# Mutating a minibinder against a TIGR00282 family metallophosphoesterase

The target is a TIGR00282 family metallophosphoesterase from Erysipelotrichia.

Target sequence: MLRVLFVGDIVGKQGRKALSNHLPFLQEKYNYDLLIVNGENSAHGKGITKKIYDFFINLGVDCITMGNHTFSKDNIFTFIDDAGKLIRPANLEPENFGKAVHLIEFKNKKIGIFNVCGSIFMTNTTKTPFEALEKLLKDNPCDIKIVDIHAEATSEKYAFMQYFKKEVQMIVGTHTHIQTADEAIFDRCAFICDVGMTGPYNSVLGRDTDEVLTSMLDEIKTRYTISTEEAILSAVVVDIDLSELKAIKIERIQIRP

Starting binder: MTPYELALQYFKENGYRSANYLERDDLFLTADGLVEVIFTDRIFYFDLDGNLVYAIPDPDLEI

Co-folded model of the target and the binder:
Amino acid sequence: MLRVLFVGDIVGKQGRKALSNHLPFLQEKYNYDLLIVNGENSAHGKGITKKIYDFFINLGVDCITMGNHTFSKDNIFTFIDDAGKLIRPANLEPENFGKAVHLIEFKNKKIGIFNVCGSIFMTNTTKTPFEALEKLLKDNPCDIKIVDIHAEATSEKYAFMQYFKKEVQMIVGTHTHIQTADEAIFDRCAFICDVGMTGPYNSVLGRDTDEVLTSMLDEIKTRYTISTEEAILSAVVVDIDLSELKAIKIERIQIRP
Amino acid sequence: MTPYELALQYFKENGYRSANYLERDDLFLTADGLVEVIFTDRIFYFDLDGNLVYAIPDPDLEI
């Protein structure tokens, strides 16, 4: 049995604090084997820095997935190629920095963690997530495949899951910051359309409420500030049978302030 | 040139590889007439001609 805890989009300082504060409880309650976080909003809502990468590693994060903001902080170029537990979407420009797969040995099984971006309503993508994952799976044979698809369009995420459900054991969507109530197992694959964000709860998707409302309602340009409100933690826990190579359980987690 | 285009030009000329990921919502015109830009690990302040006036560390990035 492999138990995977996947924590959704970490948004800013409050999201990082929520992860740190809740991990002892989550470890005690779920006794997970593998901790994965999406870190692509962890630095002021866009990107990640070396200090934040080290912070996650020191908390016991086994793999950090990213998204369309992977390269938003210039610091990334100084460390991404040496950041062994960080992966980024295979089909995001530029393709020549970092890696899109992390391989881990667990109980004589090879576990692959994969990251792709959706192409619909997304910028800087080089190919569809279907083409991207097909190539990654071919180039990185393993027993258990866990995929973060960082995507806007729910139809693209569902099509992606339906296409890969017989080969992949876990597909989670990220990006929209809203946890979907659609967690289920399709064939061998545990799926949720979006894990949701770990970030300021009383906010607009992590942003300061007054700034967003002023921009939308008064058409006055406002600062881009990440809310300082207390964070929600959004996650899923998935049980994967290592003998049958299939997911057998998925559970949604929300820890609201 | 717009404040966005001037900031983008500054970052490209100064070798910031992430310049292509600068978004328009990263910019804000302050009451004092400076263009505030959240970029990389800093908050940059430009005048309206695109000259850097000063920059400070981004507080959100503190651990």
């Amino acid at each position: 049995m492999l138990r995977v805890l996947f924590v959704g989009d970490i948004v800013g300082k409050q999201g990082r604090k929520a992860l740190s504060n809740h991990l002892p409880f989550l470890q005690e309650k779920y006794n997970y084997d593998l901790l994965i976080v999406n870190g692509e909003n962890s630095a002021h809502g866009k990107g990640i820095t070396k200090k934040i990468y080290d912070f996650f590693i020191n908390l016991g994060v086994d793999c950090i997935t990213m998204g369309n903001h992977t390269f938003s902080k210039d610091n990334i170029f100084t460390f991404i190629d040496d950041a062994g537990k960080l992966i980024r979407p295979a089909n995001l420009e530029p393709e020549n920095f970092g890696k899109a797969v992390h391989l881990i040995e667990f109980k004589n099984k090879k576990i692959g963690i994969f990251n792709v971006c959706g192409s619909i309503f997304m910028t800087n993508t080089t190919k569809t997530p279907f083409e991207a994952l097909e190539k990654l799976l071919k180039d990185n044979p393993c027993d258990i495949k866990i995929v973060d698809i960082h995507a806007e369009a729910t139809s693209e995420k569902y099509a992606f899951m339906q296409y890969f459900k017989k080969e992949v054991q876990m597909i989670v969507g990220t990006h929209t910051h809203i946890q979907t109530a659609d967690e289920a197992i399709f064939d061998r694959c545990a799926f949720i359309c979006d894990v949701g964000m770990t970030g300021p709860y009383n906010s607009v998707l992590g942003r300061d409420t007054d700034e967003v409302l002023t921009s939308m309602l008064d058409e006055i340009k406002t600062r881009y500030t990440i809310s300082t409100e207390e964070a929600i933690l959004s996650a899923v826990v998935v049980d994967i049978d290592l003998s049958e190579l299939k997911a057998i359980k998925i559970e949604r987690i929300q820890i609201r302030p | 040139m717009t404040p966005y285009e001037l900031a983008l030009q500054y970052f490209k000329e100064n070798g910031y590889r992430s310049a292509n990921y600068l978004e328009r919502d990263d910019l804000f015109l302050t009451a004092d007439g400076l263009v505030e830009v959240i970029f990389t690990d800093r908050i940059f302040y430009f005048d309206l001609d695109g000259n850097l006036v000063y920059a400070i560390p981004d507080p959100d990035l503190e651990i």

All structures and outcomes here are computed predictions, and none was measured.

## Trial 1

What happens when the binder takes Y16L in a loop and S18R in its second helix?

Result: Predicted affinity decreases. Binder Y16 and S18 originally rest against target D74, with S18 also hydrogen-bonding to it. The variant cannot be placed reliably, so its contacts are unknown, and neither mutation can be blamed alone.

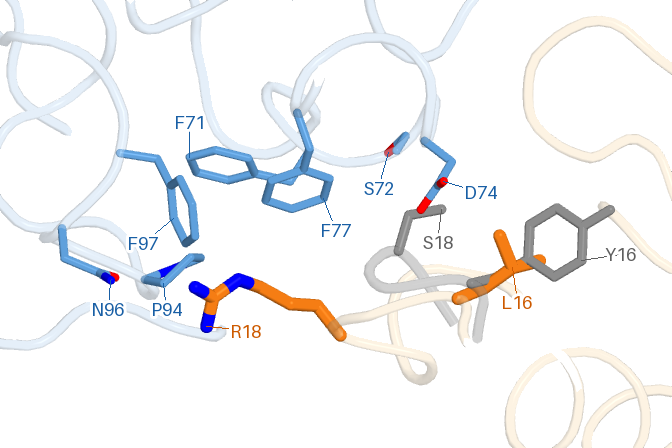
Y16L and S18R overlaid on the earlier pose, with old side chains gray, new ones orange and target residues, including F71, D74 and F77, blue. In every panel, a dashed line is a polar contact in that particular model; a bond that most other predictions lack is treated as absent in the text.

## Trial 2

How does I63Y, at the binder's C-terminus, fare?

Result: It is a poorer predicted binder than the starting design. Isoleucine nestles against target K51, I52 and F55. Tyrosine instead lies against target R16 and F55 and hydrogen-bonds to the K51 and I52 backbones. This patch may prefer a compact aliphatic side chain.

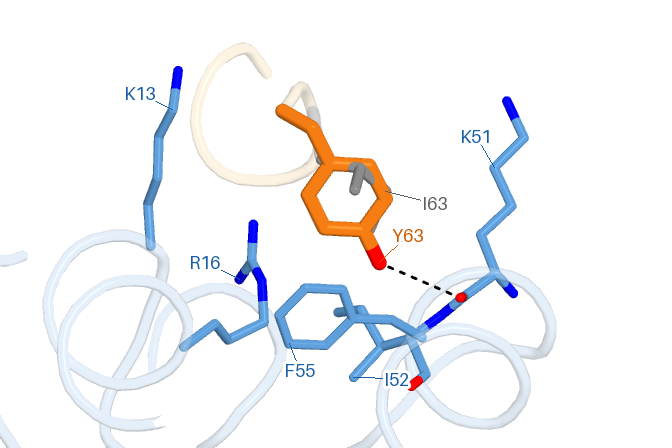
I63Y among target R16, K51, I52 and F55.

## Trial 3

What does removing a binder loop charge with D26Q do?

Result: Predicted affinity increases, and this variant becomes the running best. A salt bridge to target K46 gives way to packing against that lysine. Binder E23 and D25 already pair with K46, so another acid may be unnecessary and repel its neighbours.

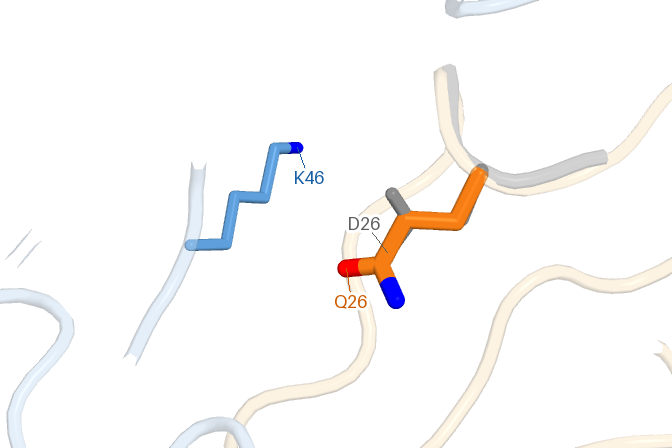
D26Q beside target K46.

## Trial 4

What about removing a charge from the binder's second strand with E36Q?

Result: The variant comes out behind in the prediction. Glutamate lies against target R223 and forms a salt bridge with it, whereas glutamine only grazes it. The lost charge pair is a likely cause, although nearby contacts also shift.

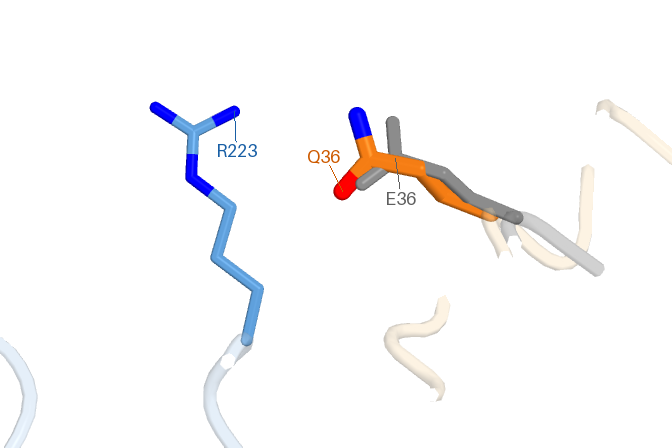
E36Q beside target R223.

## Trial 5

How do R17I in the binder's second helix and F28S in its first strand fare together?

Result: Predicted affinity is lower. Binder residue 17 keeps its contacts with target D74 and F77 but loses F97. Binder F28 spans target K221, T222 and R223, while serine reaches only R223. Backbone hydrogen bonding also moves from target K221 to Y224. This trial cannot separate the two mutations.

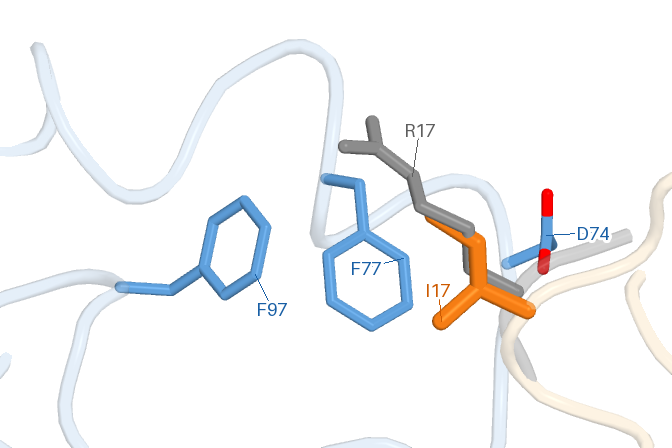
R17I near target D74, F77 and F97.

## Trial 6

What follows from L27V in the binder's first strand?

Result: This is a better predicted binder, and L27V joins D26Q in the running best. Both leucine and valine hydrogen-bond to target K221 through their backbone, so the contacts do not explain the gain. Valine's preference for strands may contribute.

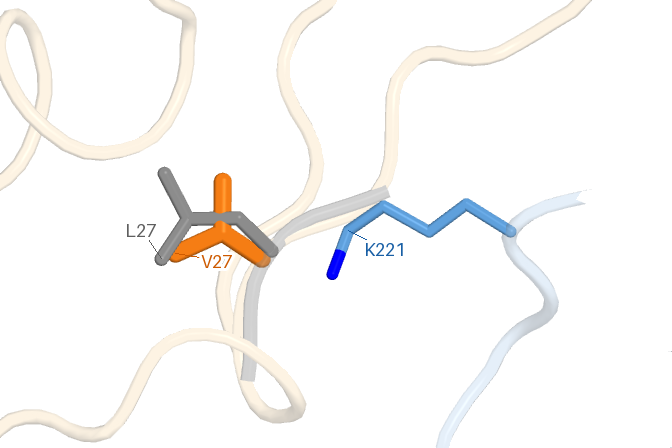
L27V beside target K221.

## Trial 7

How does the binder respond to Y16K, next to target D74?

Result: Predicted affinity decreases. Tyrosine rests against target D74, but lysine hardly reaches it despite their opposite charges. The ring's broad surface appears more useful in this loop than a flexible, positive side chain.

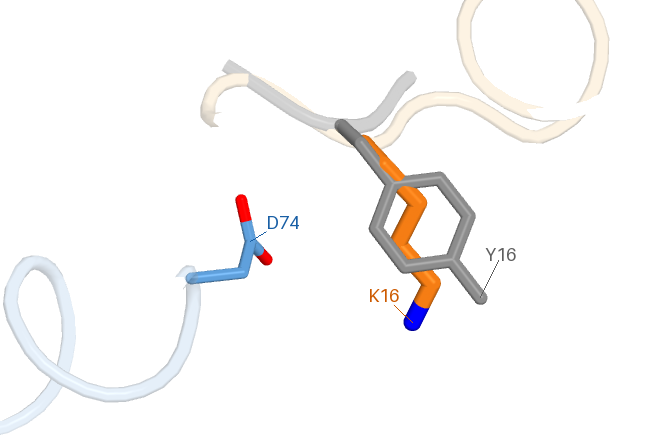
Y16K beside target D74.

## Trial 8

What does lengthening a binder loop acid with D25E do?

Result: Predicted affinity is about the same, so D25 stays. Glutamate preserves the salt bridge to target K46 and the packing against Y224, while adding packing against K46 and a bridge to target R207. The cost of ordering a longer side chain may offset these additions.

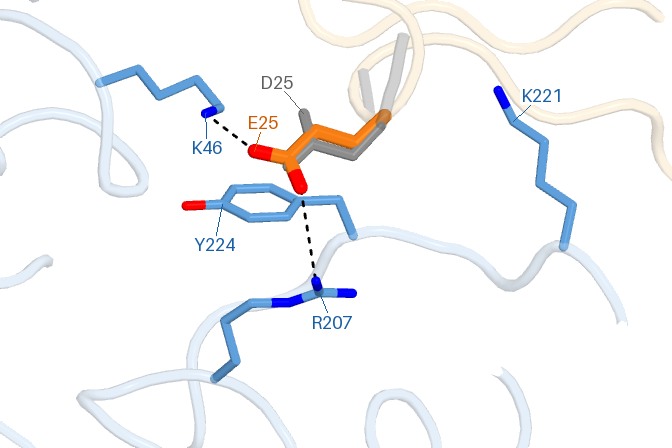
D25E among target K46, R207 and Y224.

## Trial 9

How does F28L, in the binder's first strand, compare with the running best?

Result: It comes out behind in the prediction. Leucine touches target K221, T222 and R223, as phenylalanine does. Binder R24 and V27 lose their backbone hydrogen bonds to target K221, while binder D25 gains one to target Y224. These exchanges do not clearly explain the decline.

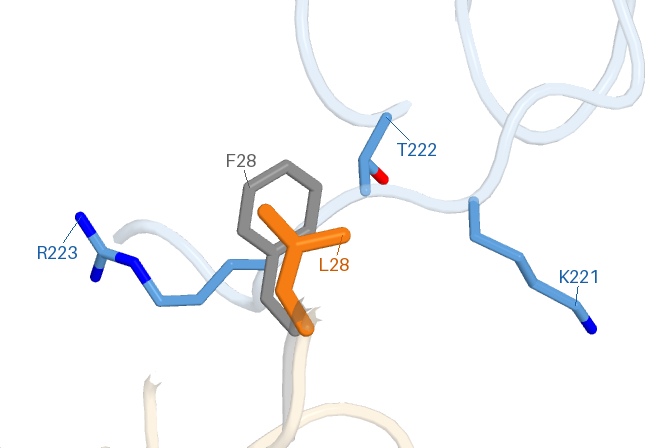
F28L against target K221, T222 and R223.

## Trial 10

What happens when T40W puts a large ring in a binder loop?

Result: The prediction is essentially level, and the mutation is not kept. Threonine contacts target D74, and tryptophan extends that contact to N75. There seems to be room for bulk here, but little reward for it.

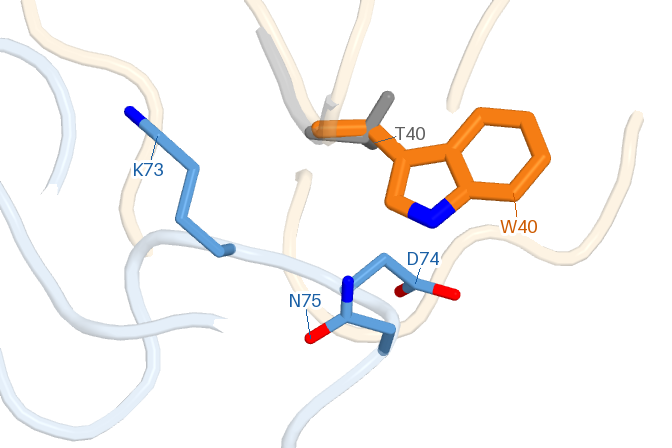
T40W near target K73, D74 and N75.

## Trial 11

What comes of changing both binder positions at once, with F28G and T40N?

Result: Predicted affinity is higher, and both mutations enter the running best. Glycine gives up the ring's packing along target K221 to R223, scarcely brushing R223. Asparagine replaces threonine's packing against target D74 with a hydrogen bond to its backbone, and leans on target K73. Binder S18 gains contact with target S72 and K73.

Backbone bonding again moves from target K221 to Y224. Because poorer variants share that shift, it cannot explain the gain alone, and neither mutation can claim sole credit.

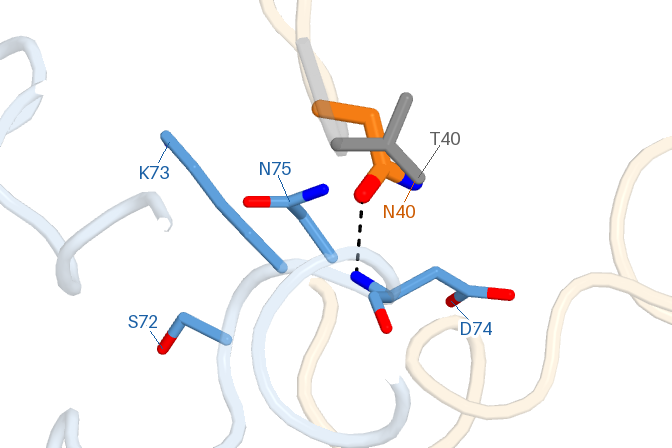
T40N near target S72, K73, D74 and N75.

## Trial 12

What does adding a binder loop charge with A31E do?

Result: Predicted affinity holds about steady, and A31 stays. Neither side chain makes lasting contact with the target, which probably explains the indifference, although binder E23 and N40 gain hydrogen bonds to target H69 and K73, respectively.

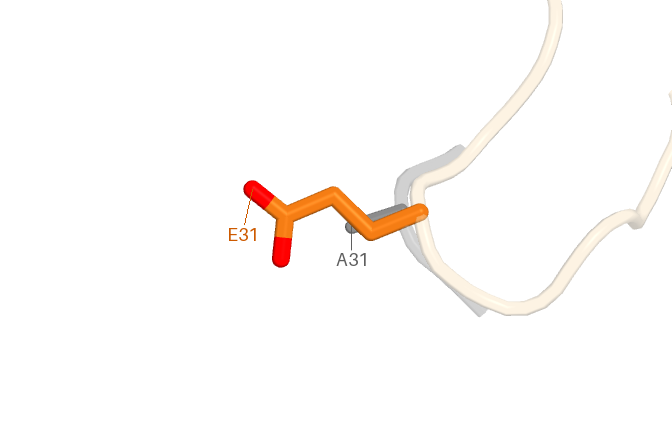
A31E, with no target residue close enough to draw.

## Trial 13

How does L61F, in the binder's C-terminal loop, fare?

Result: The variant is a poorer predicted binder. Leucine sits against target A43 and K73, whereas phenylalanine only skims target H44 and T49. Binder I38 and D58 also lose packing against H44. The ring seems to give up leucine's fit without finding a firm alternative.

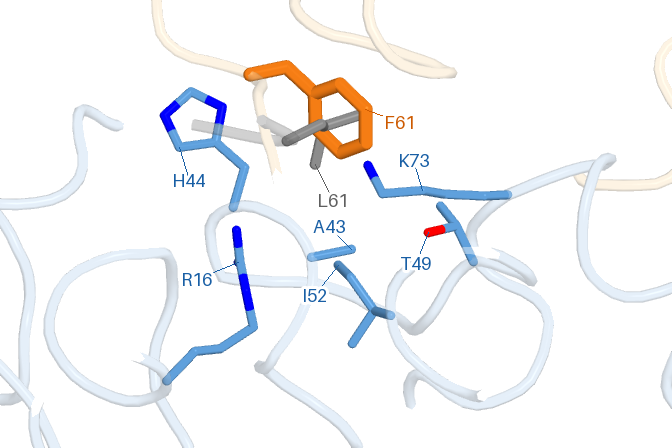
L61F among target A43, H44, T49 and K73.

## Trial 14

What about L61Y at the same binder position?

Result: It roughly ties with the running best in the prediction, so L61 remains. Tyrosine loses target A43 but keeps K73 and settles against T49, and binder D58 stays against target H44. These contacts may be why it is tolerated better than phenylalanine.

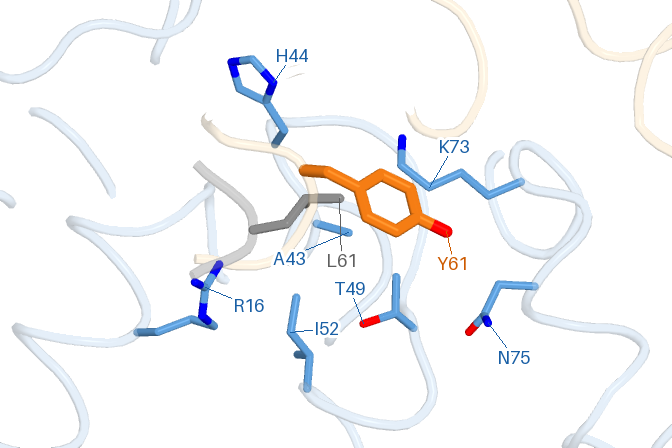
L61Y among target A43, H44, T49 and K73.

## Trial 15

What happens with N20P in the binder's second helix plus D60E in its C-terminal loop?

Result: Predicted affinity is little changed, and neither is kept. Binder residue 20 has no stable target contact in either form. Glutamate still touches target R16 and H44, but loses aspartate's salt bridge to R16, its packing against G12 and K13, and its hydrogen bonds to the K13 and H44 backbones. Binder S18 gains a bond to the target S72 backbone, but the contacts do not readily explain the tie.

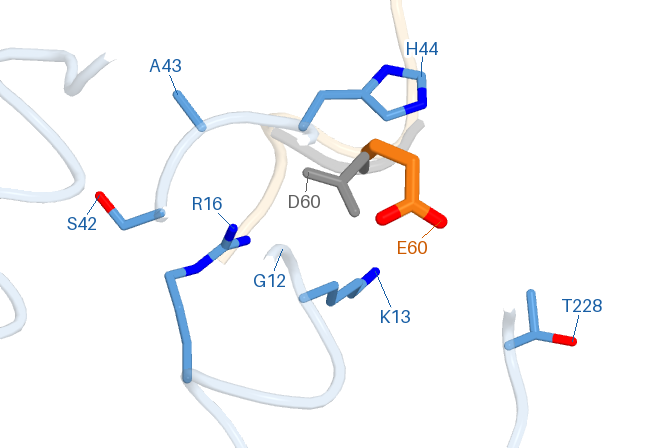
D60E among target G12, K13, R16 and H44.

## Trial 16

What does shortening a binder loop side chain with N40S do?

Result: Predicted affinity is about unchanged, and N40 stays. Serine loses the packing against target K73 and the hydrogen bond to the D74 backbone, while binder Q26 and I38 gain contact with target Y224. Asparagine's contacts therefore appear dispensable or replaceable.

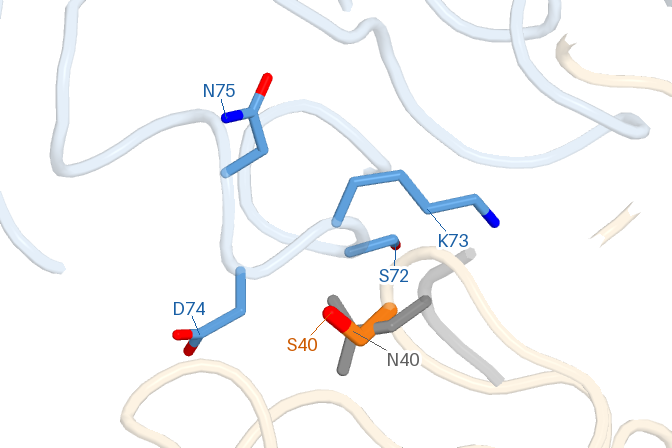
N40S near target S72, K73 and D74.

## Trial 17

How does the binder's helix mutation R17I fare alone?

Result: It comes out about even in the prediction, so R17 stays. Both residues touch target F77 and bond to target D74 through their backbone, which requires no charge. This suggests that F28S caused the decline in trial 5, although R17 in that earlier design also had target F97 to lose.

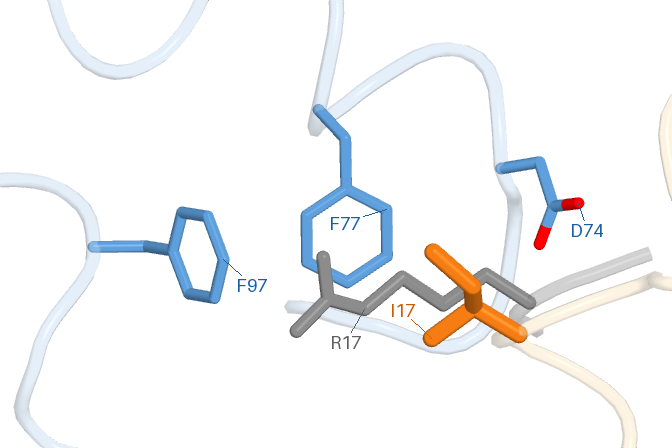
R17I near target D74, F77 and F97.

## The overall best design

The best design comes from trial 11 and carries D26Q, L27V, F28G and T40N. Its predicted affinity is far higher than the starting binder's, and its interface is modelled with confidence.

Final sequence: MTPYELALQYFKENGYRSANYLERDQVGLTADGLVEVIFNDRIFYFDLDGNLVYAIPDPDLEI

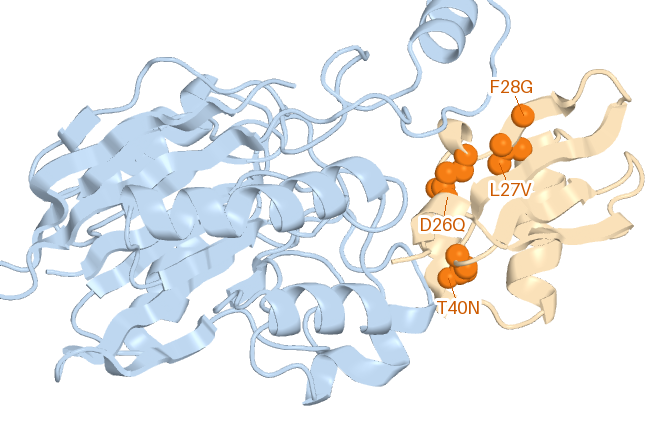
The whole final complex, with the target pale blue, the binder pale orange and side chains that differ from the start as orange spheres.

## What this target wants from a binder

Around target F71 to F77, binder residues 16, 17, 18, 21 and 40 carry the modelled interface, with S18 hydrogen-bonding to target D74. The predictions favor tyrosine over lysine at 16 and disfavor the Y16L and S18R pair, while positions 17 and 40 tolerate varied side chains.

At the target's basic residues, the predictions favor selective use of charge. They prefer an acid at binder 36 facing target R223, but neutral glutamine at binder 26, where binder E23 and D25 already pair with target K46. In the binder's first strand, valine is favored at 27. Position 28 follows no simple size rule: glycine is favored together with T40N, whereas leucine alone and serine with R17I are disfavored.

In the binder's tail, D58 and D60 engage target H44, with glutamate tolerated at 60 alongside N20P. The predictions favor leucine or tyrosine at binder 61, and isoleucine at binder 63 against target K51, I52 and F55. They argue against phenylalanine at 61 and tyrosine at 63.